Interviewer: The target is the bacterial phosphate regulon transcriptional regulatory protein PhoB: MTKPFDNAELLARIEARLRAHPTSPPAPREPLVVHDLTIDWRAAEVRKHGRAVDLSPREFHLLRYFVDHRGATLSRSELLQHVWGYGAGVSTRTVDVHVAWLRRKLEDDPRLPRLITTVHGMGYRFEADGET

The starting minibinder is: QREDDFEAFTYEERKALEELLEEMKEENEGDGDAKRILRAIIAAFRRGYFSPEFFELIEEVIEEFERRRQ

Predicted starting complex, target first:
């Protein structure tokens, strides 16, 4: 077995770097209300009708990307690149499965989605707030 | 049971889920434990097992194997 790294040294380096360059948090958004969702970006928490919804980290990142680009039709390729970090030409069904899980957790009727709609042949779209 | 989470998915979504599980099985053919787990889940999925606990298990498995892709 290789020699384990020194966690205490690593943590000290990280802490020193943060102390020397206190980063302004990237413009963290105030909690957002969209449709019947309340999204707290700093706490990574989602509520639907006031009830907490348990999202995996990937599901939350996917939701964030959709909300950041609401109204835009996002291709599977774009979602793979920006949410999963996969390179061009990767073919996998992981986007479709994660959209299905988001719909199951967030839509009133996942079979008749109103938040995350399919644009057939093109990808998916998060509907802008106040749309029918 | 009557209405389960499997019925909350469209045909296309169920197809995507099965295909993803097969992708992950192929990617992990060299790991006997991973292969056995994924084969068992695919077999149960094809037999029509429909419970909330099963879909929670599938979600956990997908996230684990997605992490391995990284």
């Amino acid at each position: 077995m290789t020699k384990p790294f020194d966690n205490a040294e690593l943590l000290a380096r990280i802490e020193a770097r943060l102390r020397a360059h206190p980063t302004s948090p990237p413009a963290p958004r105030e909690p957002l209300v969209v449709h019947d969702l309340t999204i707290d970006w700093r706490a990574a928490e989602v509520r639907k009708h006031g009830r907490a919804v348990d999202l995996s980290p990937r599901e939350f990142h996917l939701l964030r990307y959709f909300v950041d680009h609401r109204g835009a039709t996002l291709s599977r390729s774009e979602l793979l690149q920006h949410v999963w970090g996969y390179g061009a030409g990767v073919s996998t069904r992981t986007v479709d499965v994660h959209v299905a899980w988001l719909r199951r957790k967030l839509e009133d009727d996942p079979r008749l989605p109103r938040l995350i709609t399919t644009v057939h042949g093109m990808g998916y779209r998060f509907e802008a707030d106040g749309e029918t | 049971q009557r209405e389960d989470d499997f019925e909350a998915f469209t045909y296309e979504e169920r197809k995507a889920l099965e295909e993803l599980l097969e992708e992950m099985k192929e990617e992990n053919e060299g790991d006997g434990d991973a292969k056995r787990i994924l084969r068992a889940i695919i077999a149960a999925f094809r037999r029509g097992y429909f419970s909330p606990e099963f879909f929670e298990l599938i979600e956990e498995v997908i996230e684990e194997f997605e992490r391995r892709r990284q």

Designer: All structures and binding changes here are computed predictions, not laboratory measurements.

Interviewer: Does E7Q/R69Y impair binding?

Designer: Yes, predicted binding is severely impaired. In helix 3, binder R69 rests against target Y86 and hydrogen-bonds to T92, whereas tyrosine finds no lasting partner. The binder's loop gains hydrogen bonds from Q7 to target R111, but helix 1 loses contacts with target R93 and W101.

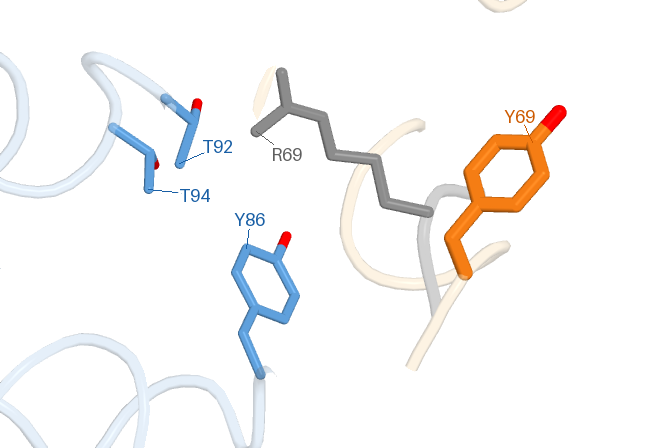
R69Y near target Y86, T92 and T94, with the old side chain gray, the new one orange and target residues blue. Dashes in these pictures mark polar contacts in a single prediction; a bond that most other predictions lack is treated as absent in the text.

Interviewer: True or false: A16L/I58V/R69K strengthens binding.

Designer: False; predicted binding gets much weaker, and the candidate has no reliable placement. Leucine may crowd target R93, which alanine touches, while the shorter valine and lysine may fall short of target W101 and T92.

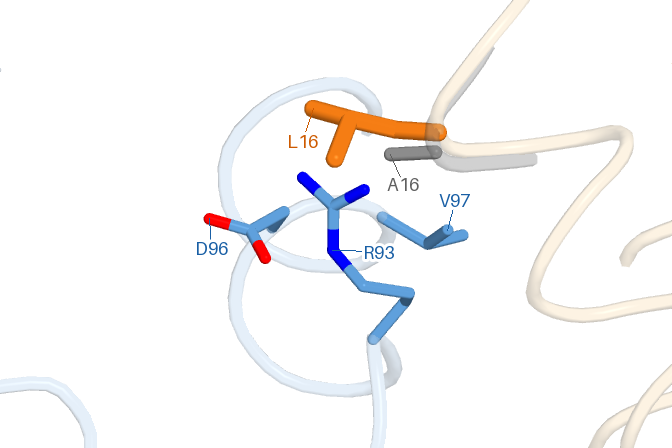
A16L overlaid on the earlier pose, near target R93, D96 and V97.

Interviewer: Is E19W/E59V predicted to bind more strongly?

Designer: No, it appears to bind far more weakly, without a clear pose. Binder E19 and E59 form salt bridges with target R93 and K105, respectively. Neutral replacements cannot pair with those charges, which may explain the loss.

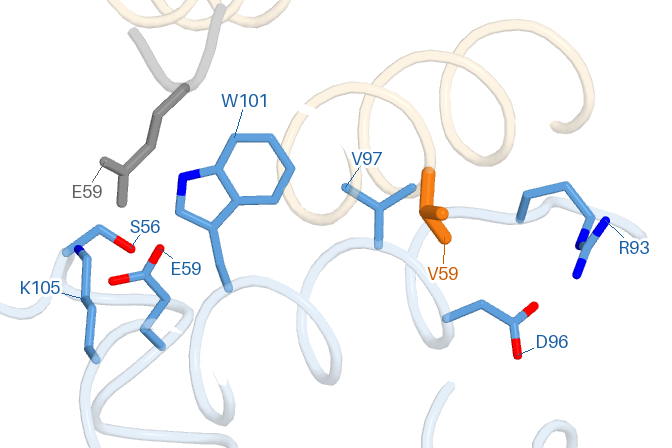
E59V overlaid on the earlier pose, near target E59, W101 and K105.

Interviewer: How does A8H/F55Y alter recognition of the target?

Designer: Modelled recognition worsens. Histidine lies against target R104, where alanine only grazes P110 and R111, and tyrosine makes little contact. Meanwhile, binder D5 loses its salt bridge to R104, and binder L17 and E59 each lose a contact with target W101.

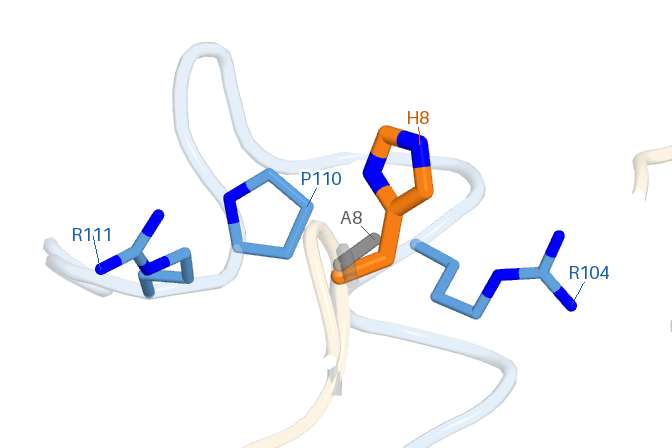
A8H beside target R104, P110 and R111.

Interviewer: How would you characterise the impact of A8W/E66L on the bound state?

Designer: It is predicted to be greatly destabilised, leaving the pose uncertain. Binder E66 hydrogen-bonds to target W84, Y86 and T94, which leucine's side chain cannot do. Tryptophan may also be too bulky for the binder's loop.

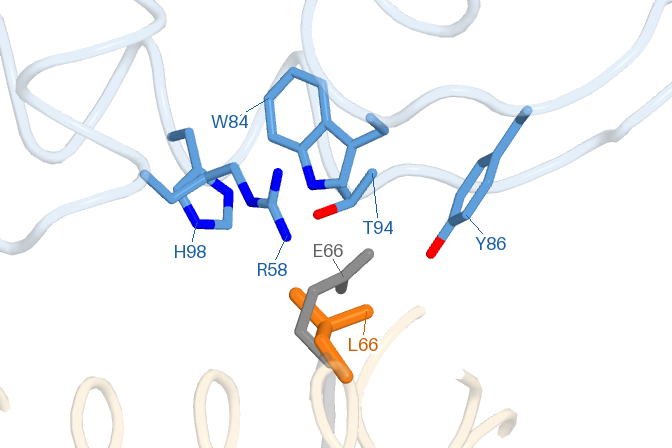
E66L among target W84, Y86 and T94.

Interviewer: Does F9Y/A16L/E66R impair binding?

Designer: Yes, heavily, and no convincing complex is predicted. Binder F9 nestles against target A100, W101 and R104, where an added hydroxyl might fit poorly. Reversing binder E66's charge or enlarging A16 could equally be responsible.

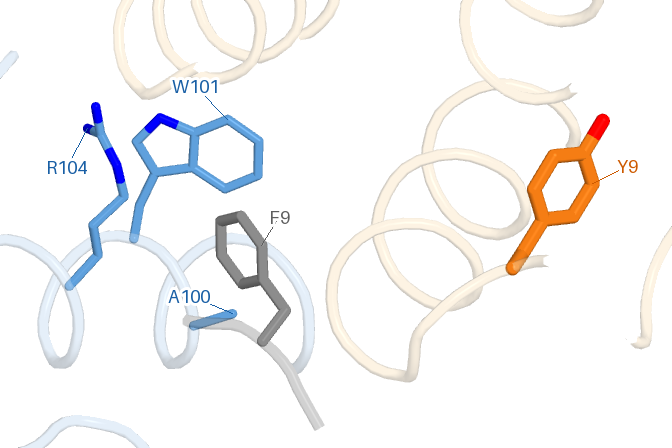
F9Y overlaid on the earlier pose, near target A100, W101 and R104.

Interviewer: True or false: E23Y/R69K strengthens binding.

Designer: False; computed binding is far weaker, with no dependable pose. Binder E23 and R69 both hydrogen-bond to target T92, and E23 also reaches the backbone of R93. Changing both probably loosens the hold on that target loop.

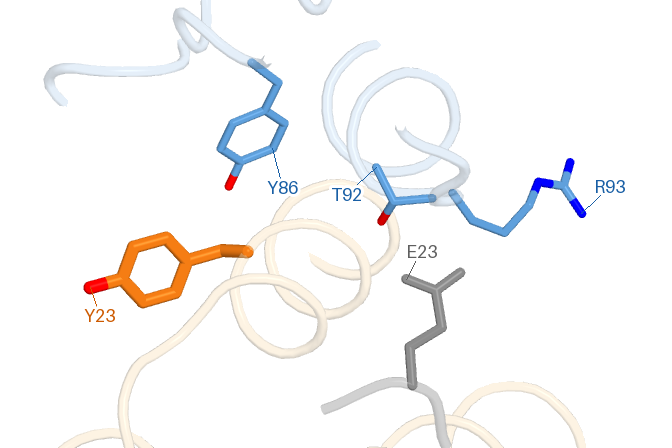
E23Y overlaid on the earlier pose, near target Y86, T92 and R93.

Interviewer: Is D5W/F9E/F55E predicted to bind more strongly?

Designer: No, it appears much weaker, and the binder shifts. None of the new residues keeps a stable contact. Binder D5's salt bridge to target R104 disappears, as does F9's packing. Charged glutamate is probably a poor substitute for an aromatic ring beside target W101.

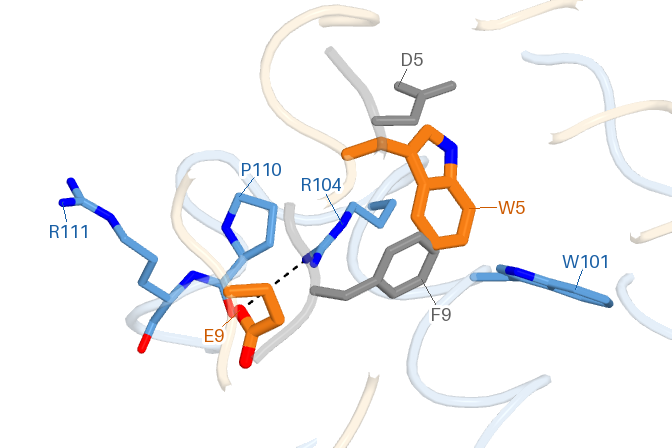
F9E and D5W near target W101, R104 and R111, with the old binder overlaid on the new pose.

Interviewer: How does E13P/E66R alter recognition?

Designer: Predicted recognition worsens sharply, and the placement is unresolved. Binder E13 touches target A100 and pairs with R103. Proline removes that charge and may distort helix 1, while arginine probably cannot reproduce the hydrogen bonds that binder E66 accepts.

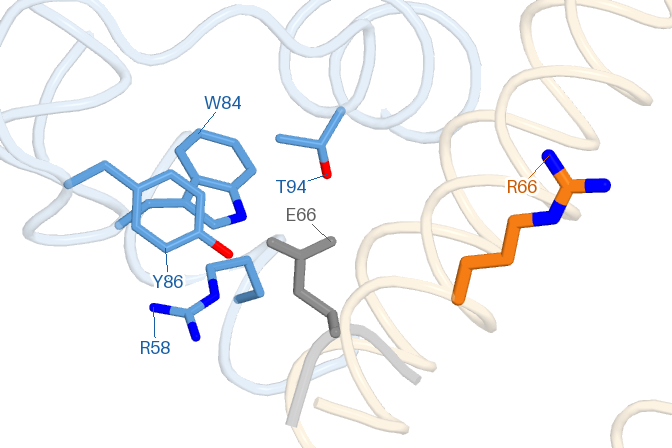
E66R overlaid on the earlier pose, near target R58, W84, Y86 and T94.

Interviewer: What does E23Y/E59Y/I62Q do to the bound state?

Designer: The modelled complex is strongly destabilised, with no trustworthy arrangement. The tyrosines replace glutamates that engage target T92 and K105, and glutamine puts a polar group near target V97. Any of these could contribute.

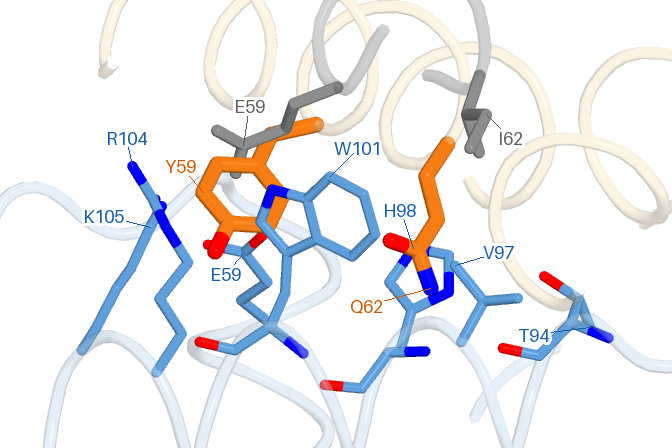
E59Y and I62Q overlaid on the earlier pose, near target V97, H98, W101 and K105.

Interviewer: Does L17S/Q70D impair binding?

Designer: Yes, expected binding falls steeply, and no pose is credible. Serine is probably too small and polar to replace binder L17 against target V97 and W101. Aspartate may also forfeit binder Q70's hydrogen bond to the backbone of target W84.

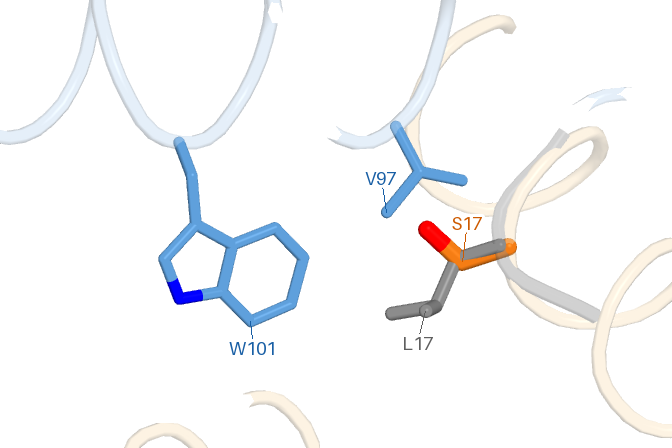
L17S overlaid on the earlier pose, near target V97 and W101.

Interviewer: True or false: A8V/E13D/E56D strengthens binding.

Designer: True, predicted binding improves, and this candidate becomes the current lead. Valine packs against target R104 and P110, where alanine hardly reaches. Binder D13 still touches target A100 but loses the R103 salt bridge, and position 56 has no lasting contact before or after. Binder E7 gains a backbone hydrogen bond to target R111, and binder F55 settles against W101, though binder E59 loses its hydrogen bond there. A snugger loop is a plausible cause, but no swap is isolated.

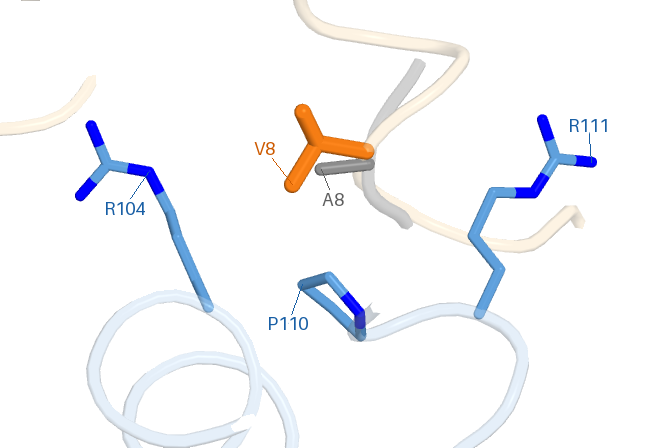
A8V beside target R104, P110 and R111.

Interviewer: Is L20A/E66Y/R69H predicted to bind more strongly than that lead?

Designer: No, it appears far weaker and cannot be placed reliably. Binder L20 lies across target R93, T94 and V97, a surface alanine probably cannot cover. The other swaps may disrupt helix 3's hydrogen bonds around target Y86 and T92.

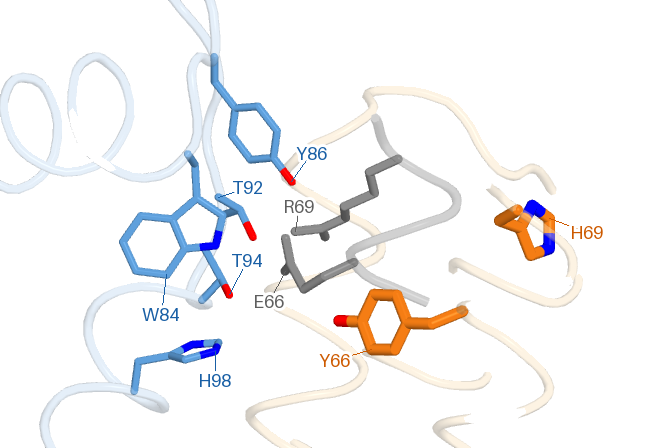
E66Y and R69H overlaid on the earlier pose, near target W84, Y86, T92 and T94.

Interviewer: How does E7N/T10P/I62V alter recognition?

Designer: Computed recognition worsens. Binder N7 loses the backbone hydrogen bond to target R111, although proline keeps threonine's contact there. Valine gains packing against target W101, but binder V8, A16 and L17 lose theirs against P110, R93 and W101, which may outweigh it.

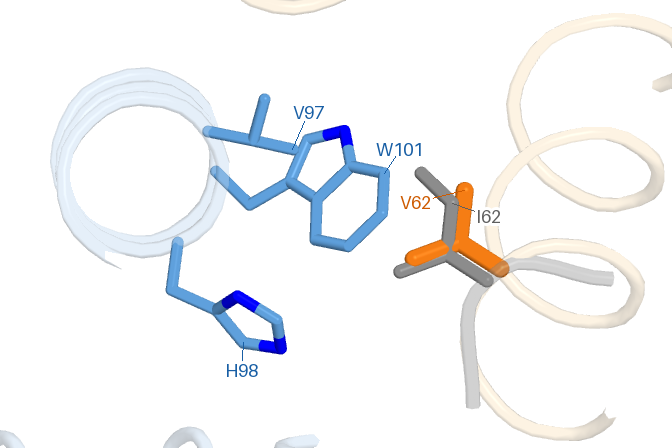
I62V beside target V97, H98 and W101.

Interviewer: How would you characterise the impact of L17M/F55Y on the bound state?

Designer: It is predicted to be stabilised, so both swaps join the current lead. Methionine keeps leucine's contact with target V97 but not W101, and tyrosine leaves W101 and merely brushes target R104. Binder I62 takes over from I58 against W101, while binder R69 stops packing against target Y86. These contacts don't readily explain the gain.

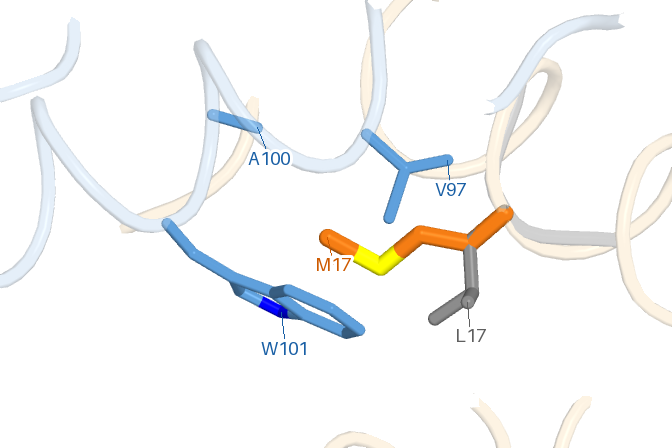
L17M beside target V97, A100 and W101.

Interviewer: Does E3A/E7D impair binding?

Designer: No; predicted binding is about the same, and the current lead stays without these swaps. Binder position 3 has no regular partner either way. D7 keeps the hydrogen bond to target R111, presumably because a backbone bond tolerates a shorter side chain.

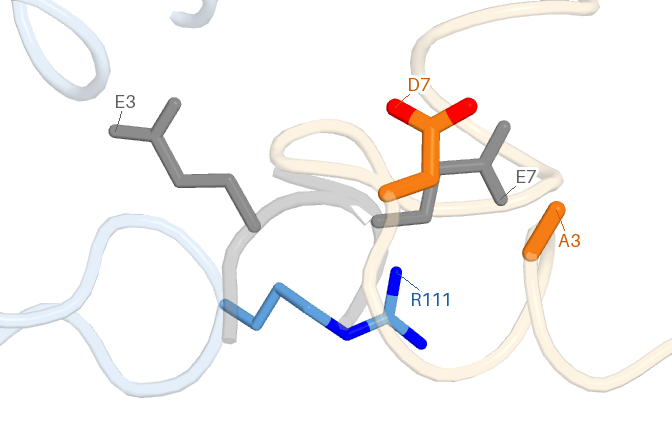
E7D and E3A with target R111.

Interviewer: Which design is best overall?

Designer: The one carrying A8V/E13D/L17M/F55Y/E56D, with a confidently modelled interface and better predicted binding than the start: QREDDFEVFTYEDRKAMEELLEEMKEENEGDGDAKRILRAIIAAFRRGYFSPEFYDLIEEVIEEFERRRQ

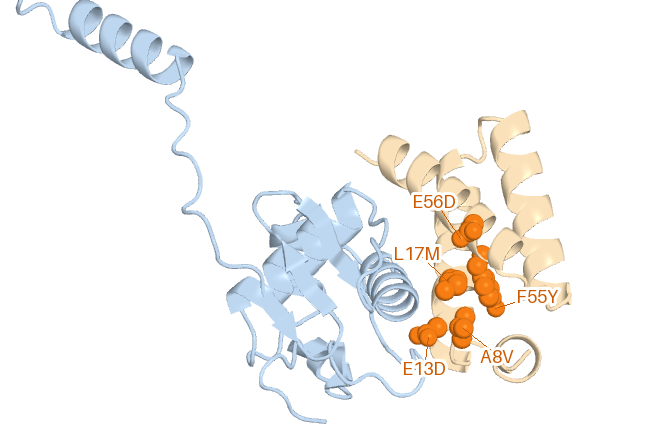
The whole final complex, with the target pale blue, the binder pale orange and side chains that differ from the start as orange spheres.

Interviewer: What does this target want from a binder?

Designer: The predictions favor a hydrophobic centre, with binder F9, M17, L20 and I62 covering the target helix around V97, A100 and W101. Acidic side chains flank it: in the final model, binder E19, D56 and E59 pair with target R93, R104 and K105. Hydrogen bonds run from binder E23 and R69 to target T92, from binder E63 to H98, and from binder E66 to W84, Y86 and T94. The binder's early loop holds target R111 through backbone bonds and packing.

Both gains come from conservative swaps. The predictions disfavor candidates that make the centre polar, remove the acids at binder positions 19, 23, 59 or 66, replace R69, enlarge A16 or put proline in helix 1. Because every candidate combines swaps, these cautions about single positions remain inferences.